User: What surface does this minibinder cover on the RNase III domain of Treponema succinifaciens ribonuclease 3?

Target: IGFVQSSINYQFKNLQLLEQAFTRKSYSEEHPELQNNEVLEFYGDEILDFFVTKMMYKRFSRILNNELVSEKNEGELTKLKSILVSKESLARCMYNIGFSKFLYLGKSDEKNEVYKSKSVNEDLFEAIIGAVAADCD

Starting binder: MTEEEERAYRRLERELEAASDRVLDRAERGEPEATEEDQREFLQVYVMFAVMEFYYGPRLRRSQ

A model of the two together, with the target as the first chain:
């Protein structure tokens, strides 16, 4: 918990939201009193897309003579966005920083070592972002 | 917002802008997270943006 918060430079007001971000469905099926991270992941995914869009707009676009002028065309923006939200990049960050080992996994997921999975690590990245957004409210 | 919160907001705004520029520069080269430090910054920029949008955004709209 402390390691995660220091690594992302954010202190949760509601630590249960951070715990929820690390709770896979397989674990919550074995612990029915707990909420899993699937909704956090969903919101986090949409939040990531929104942030990338705003970052690119702010950097590459401006209004000139009441028209939008962009340094990058639509194809270039689409390519850059795919890099910024790539599943490979999100997953690599989670795995290399060492967060995926703190996942709460049910027995089948533990057996399959899903903490190494690109999709599981991508989901974790998104769930953490969703949890931060929820905690800020 | 209090004066303290406003100072924190301005500091975060500057940090986010600088970090966003670095992340975008690396992404243009196809290497948004080449080092462990770059990987942390890549994660942290999204966290900072979430705080700006979800914590400070509503507070700026409600009061001064």
């Amino acid at each position: 918990i402390g390691f995660v918060q220091s690594s992302i430079n954010y202190q949760f007001k509601n630590l249960q939201l951070l715990e929820q971000a690390f709770t896979r469905k397989s674990y919550s099926e074995e612990h029915p009193e707990l909420q899993n991270n699937e909704v956090l992941e969903f919101y986090g995914d949409e939040i990531l897309d929104f942030f990338v869009t705003k970052m690119m707009y702010k950097r590459f676009s401006r209004i000139l003579n009441n028209e939008l002028v962009s340094e990058k065309n639509e194809g270039e923006l689409t390519k850059l966005k795919s890099i910024l939200v790539s599943k490979e990049s999100l997953a690599r960050c989670m795995y290399n920083i060492g967060f995926s080992k703190f996942l709460y996994l049910g027995k089948s997921d533990e057996k399959n070592e899903v903490y190494k999975s690109k999709s599981v690590n991508e989901d974790l990245f998104e769930a953490i972002i969703g949890a931060v957004a929820a905690d800020c409210d | 917002m209090t004066e303290e919160e406003e100072r924190a907001y301005r500091r975060l705004e500057r940090e986010l802008e600088a970090a966003s520029d670095r992340v975008l520069d690396r992404a243009e080269r196809g290497e948004p997270e080449a080092t462990e430090e770059d990987q942390r910054e890549f994660l942290q920029v999204y966290v900072m943006f979430a705080v700006m949008e979800f914590y400070y955004g509503p507070r700026l709209r409600r009061s001064q």

Expert: Its two helices and their connecting loop cover a mostly helical, hydrophobic surface with charged edges. All structures and binding outcomes here come from computed models, not measurements. Each design modifies the reference, the best binder so far.

User: Binder Ala27 touches target Leu84, Leu43 target Phe99, Gln44 target Ser7, and Tyr55 target Cys136. Are A27V, L43I, Q44H and Y55M expected to increase affinity?

Expert: No; a decrease is expected. Binder Ile43 trades target Ile8 and Phe99 for Cys93 and Ile97, and nearby aromatics lose contacts, suggesting a poorer central fit.

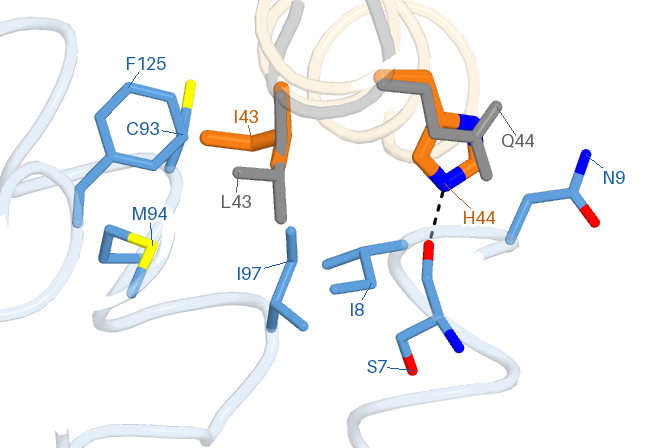
L43I and Q44H near target Ile8 and Met94, with old side chains gray, new ones orange and target residues blue. These views use one predicted model apiece and draw its polar contacts as dashes; the discussion ignores those that don't recur across predictions.

User: Binder Ser20 meets target Met55, and Val51 target Tyr10 and Cys136. Would you keep S20V with V51F?

Expert: Drop it; predicted binding suffers. Both positions retain their partners, so the contacts offer little explanation.

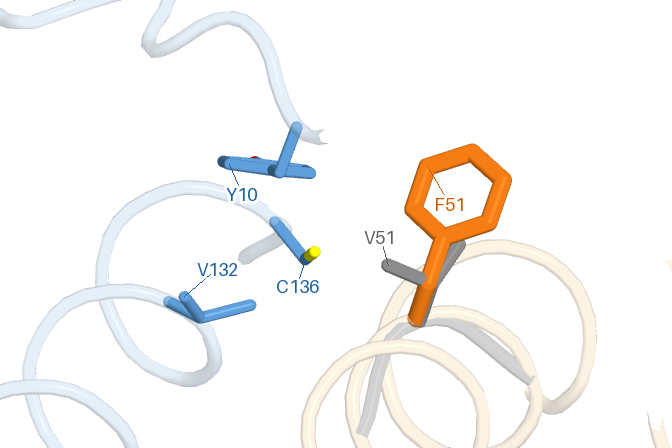
V51F beside target Tyr10 and Cys136.

User: Binder Gln44 hydrogen-bonds to the backbone of target Ser7. What's the likely effect of Q44L with V51F?

Expert: Likely no real change. That bond disappears, perhaps offset by new polar contacts with target Lys58 and Asn96.

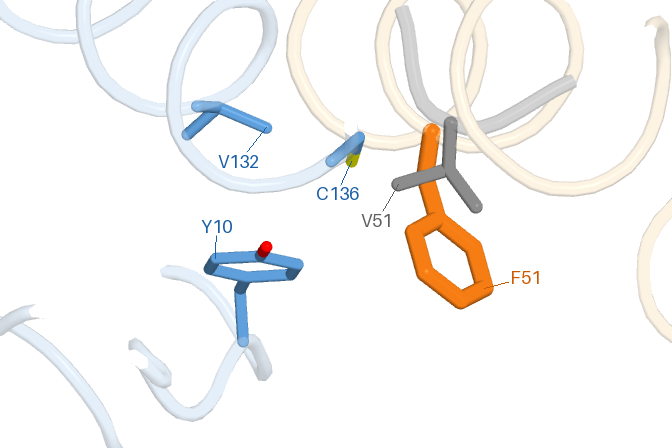
V51F with target Tyr10, Val132 and Cys136.

User: Binder Glu17 grazes target Lys58, and Pro32 rests on target Ile83. Should E17K with P32V raise affinity?

Expert: No; no change is expected. Binder Lys17 has no steady partner and Val32 only brushes target Ser89, so both seem peripheral.

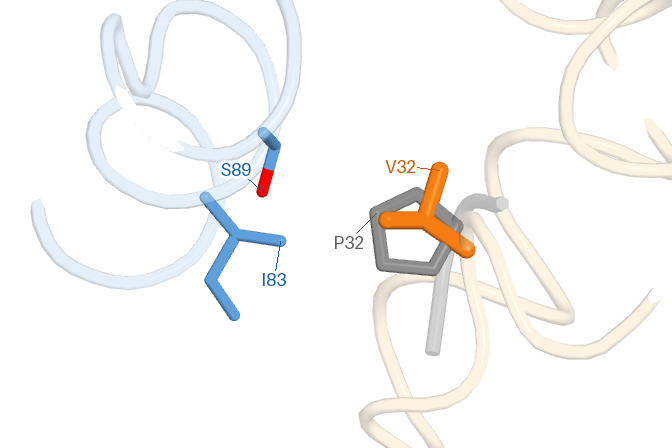
P32V near target Ile83 and Ser89.

User: Binder Gln39 touches target Cys93 and Asn96. Binder Tyr46 sits among target Leu48, Phe51, Val52, Phe125 and Ile129, hydrogen-bonding to Leu84's backbone. Keep or drop Q39D with Y46F?

Expert: Keep it; predicted binding improves, making this the reference. Binder Phe46 loses the hydrogen bond but adds target Met55, while Asp39 bonds to target Asn96. The greasy pocket may prefer a ring without a hydroxyl, though neither change is isolated.

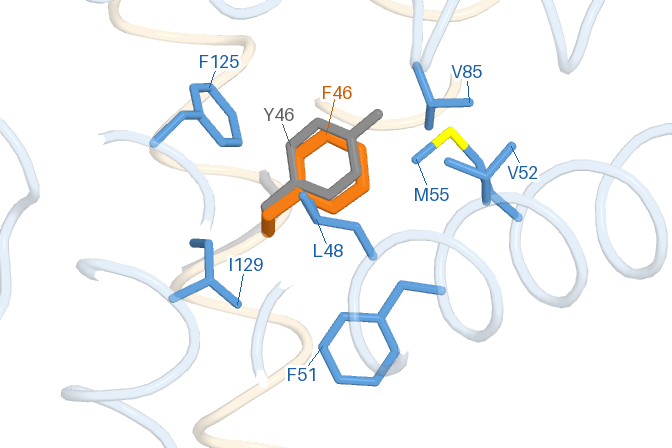
Y46F among target Leu48, Phe51, Met55 and Phe125.

User: Binder Asp39 now bonds to target Asn96, while Leu60 has no steady contact. What's the likely effect of D39T with L60V?

Expert: Likely no real change, so the reference stands. Binder Thr39 touches only target Cys93, suggesting the bond is dispensable.

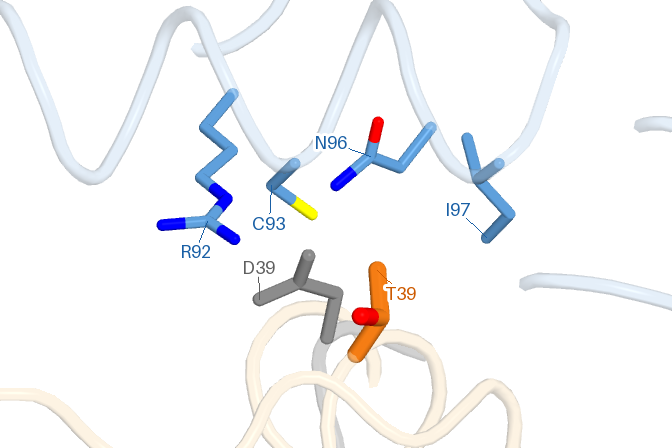
D39T near target Cys93 and Asn96.

User: Binder Arg40 skims target Ser7 and Ile97, and Glu53 forms a salt bridge with target Lys54. Are R40K and E53I expected to increase affinity?

Expert: No; it is expected to stay level. Binder Lys40 settles against target Ile97, and Ile53 against target Phe51 and Lys54. Nonpolar contact may compensate for the lost bridge.

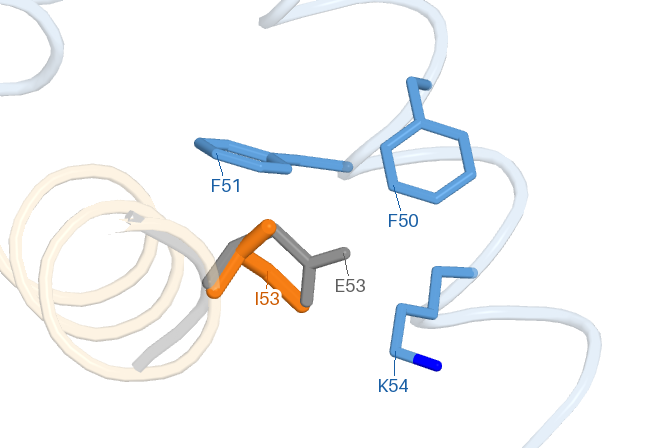
E53I beside target Phe51 and Lys54.

User: Binder Glu13, Glu15 and Glu17 lack steady contacts, and Asp39 still bonds to target Asn96. Would you keep E13R, E15R, E17M and D39T?

Expert: Keep them as the new reference; modelled binding improves. Binder Met17 reaches target Lys58, Arg15 grazes target Asn9, and Val23 gains target Met55, while Thr39 gives up the bond. Added packing or reduced negative charge could help, but no single change earns the credit.

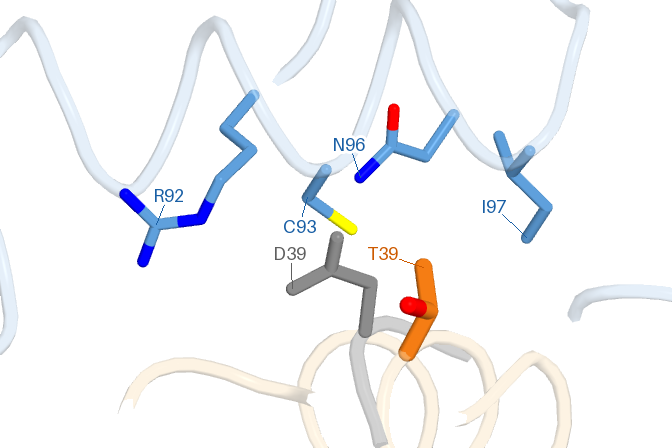
D39T with target Arg92, Cys93 and Asn96.

User: Binder Arg15 grazes target Asn9, and Thr39 touches target Cys93. What's the likely effect of R15T with T39S?

Expert: Likely no real change. Binder Ser39 bonds to target Asn96, but contacts with target Lys58, Met55 and Met94 are lost elsewhere, possibly cancelling any gain.

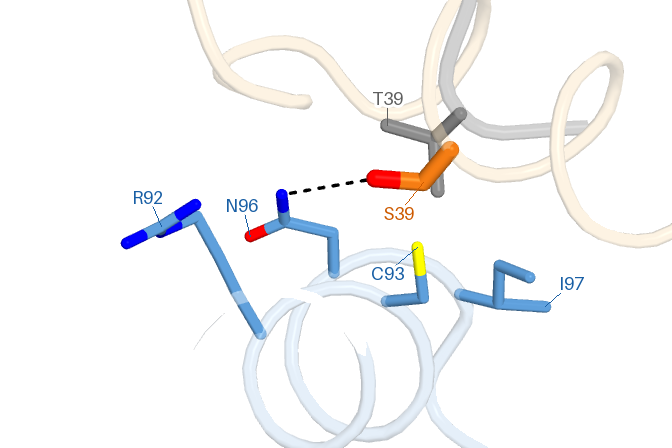
T39S near target Cys93, Asn96 and Ile97.

User: In the binder's loop, Pro32 brushes target Arg92, with which binder Glu33 forms a salt bridge. Should P32L with E33L increase affinity?

Expert: Yes, an increase is expected, and this becomes the reference. Binder Leu33 lies against target Ser89, Arg92 and Cys93, while Leu32 makes only glancing contacts. Covering this patch may be worth more than a charge pair that competes with water, though either leucine could contribute.

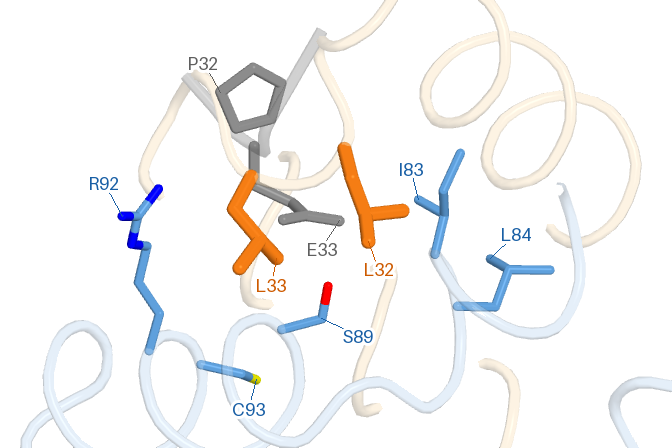
P32L and E33L near target Ile83, Ser89, Arg92 and Cys93.

User: Binder Met17 touches target Lys58, and Phe49 spans target Phe51, Lys54 and Met55. What's the likely effect of M17E with F49A?

Expert: Likely little difference. Binder Ala49 retains only target Phe51, while Glu17 forms a salt bridge with target Lys58. Either the bridge compensates or the ring adds little.

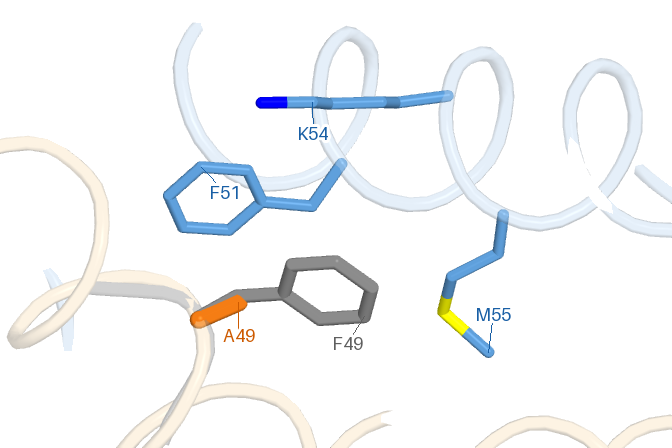
F49A beside target Phe51, Lys54 and Met55.

User: Binder Arg40 touches target Ile97, Gln44 target Ser7 and Ile8, and Phe54 target Ile47 and Ala133; binder Arg59 skims target Cys136. Keep or drop R40V, Q44Y, F54I and R59V?

Expert: Drop them; predicted binding suffers greatly. Binder Tyr44 loses the backbone bond, Ile54 shifts from target Ile47 toward Cys136 and Asp137, and the valines make little or no contact. These losses may add up.

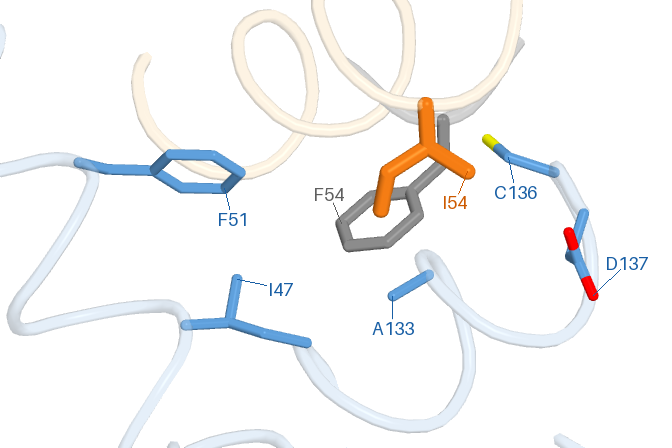
F54I among target Ile47, Ala133, Cys136 and Asp137.

User: Binder Leu33 covers target Ser89, Arg92 and Cys93, Gln44 bonds to target Ser7, and Phe46 and Phe49 share target Phe51 and Met55. Are L33D, Q44W, F46W and F49M expected to increase affinity?

Expert: No; a decrease is expected. Binder Asp33 keeps only target Arg92, as a salt bridge, Trp44 loses the backbone bond, Trp46 trades target Ile129 for Val85, and Met49 loses target Lys54. Reduced loop coverage or a crowded pocket may be responsible.

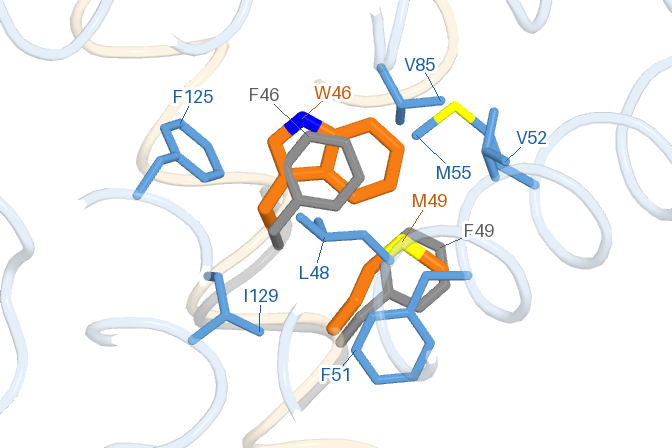
F46W and F49M near target Phe51, Met55, Val85 and Ile129.

User: Binder Asp38 has no steady partner, and Phe49 spans target Phe51, Lys54 and Met55. Would you keep D38A with F49A?

Expert: Either way; computed binding doesn't shift, so the reference stays. Binder Ala49 again touches only target Phe51, now without a new bridge elsewhere, suggesting the ring is dispensable.

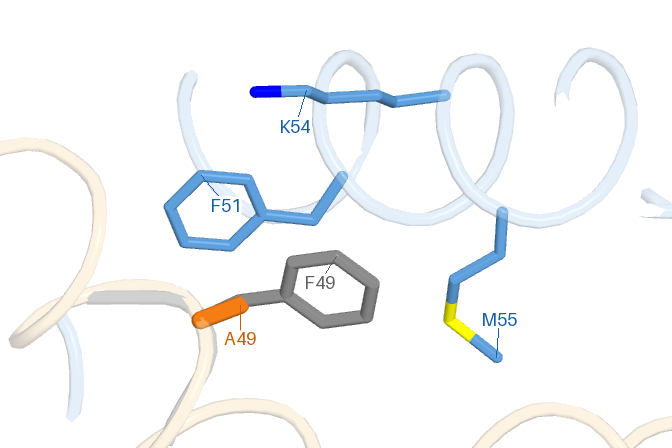
F49A with target Phe51, Lys54 and Met55.

User: Binder Thr39 touches target Cys93, and Phe42 nestles among target Leu84, Leu90, Cys93 and Phe125. What's the likely effect of T39F with F42L?

Expert: Likely a loss in binding. Binder Phe39 adds target Asn96 and Ile97, but Leu42 hardly reaches target Leu84 and Cys93. The smaller side chain probably leaves that pocket underfilled.

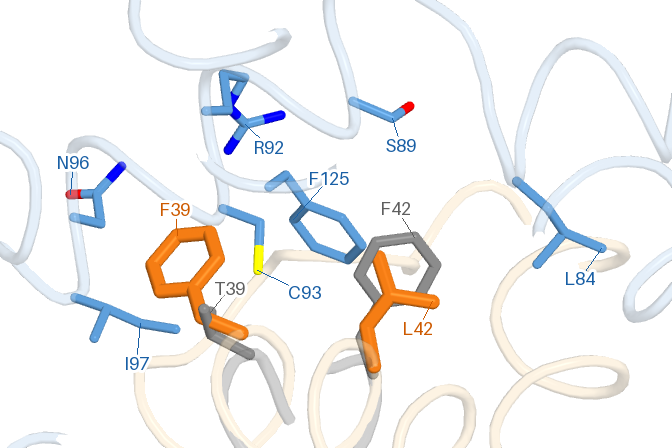
T39F and F42L near target Leu84, Cys93, Asn96 and Phe125.

User: Binder Phe49 still spans the same patch, and Tyr56 lacks a steady contact. Should F49A with Y56W raise affinity?

Expert: No; no change is expected. Binder Trp56 finds no lasting partner, and Ala49 against target Phe51 again appears sufficient.

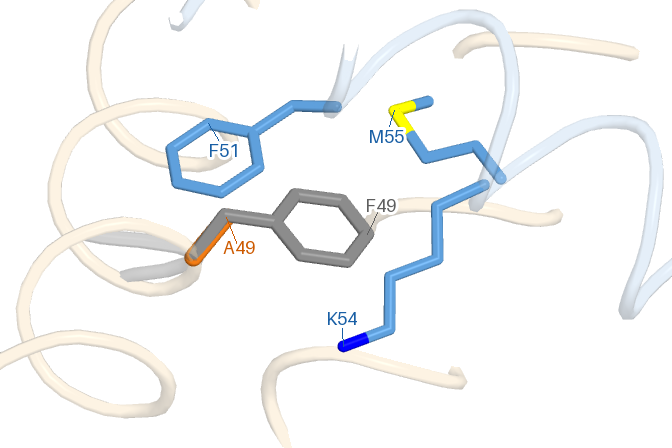
F49A near target Phe51, Lys54 and Met55.

User: Which design is best overall?

Expert: The one carrying E13R, E15R, E17M, P32L, E33L, Q39T and Y46F: MTEEEERAYRRLRRRLMAASDRVLDRAERGELLATEEDTREFLQVFVMFAVMEFYYGPRLRRSQ

It is predicted to bind far better than the starting binder, with a confidently modelled interface.

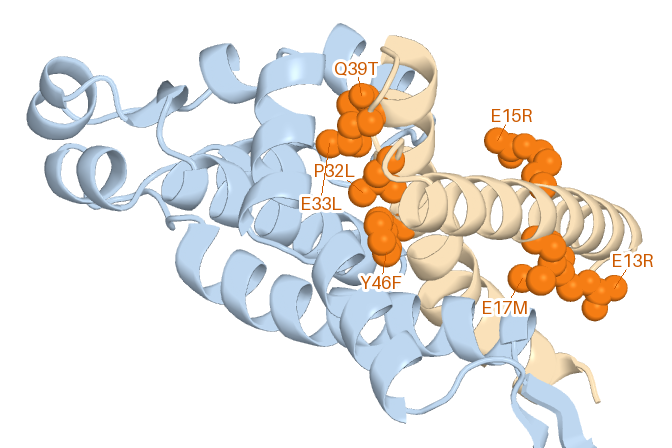
The final complex, with the target pale blue, the binder pale orange and side chains that differ from the start as orange spheres.

User: What does this target want from a binder?

Expert: The predictions favor a hydrophobic face on the binder's second helix: Phe42 against target Leu84 and Leu90, Leu43 against target Met94 and Phe99, Phe46 in the pocket around target Phe51 and Phe125, and Phe54 against target Ile47. They also favor the leucine pair in the loop and less acidity early in the first helix.

The best model retains binder Gln44's backbone hydrogen bond. It also keeps salt bridges from binder Asp21 and Asp25 to target Arg59, and from binder Glu28 to target Lys72, though no design tests those bridges. Binder position 39 accepts several small polar residues, and position 49 tolerates alanine.

The predictions argue against shrinking binder Phe42 or Phe54, isoleucine at 43, aromatics at 44 and tryptophan at 46. Each of those changes comes bundled with others, so these warnings remain inferences.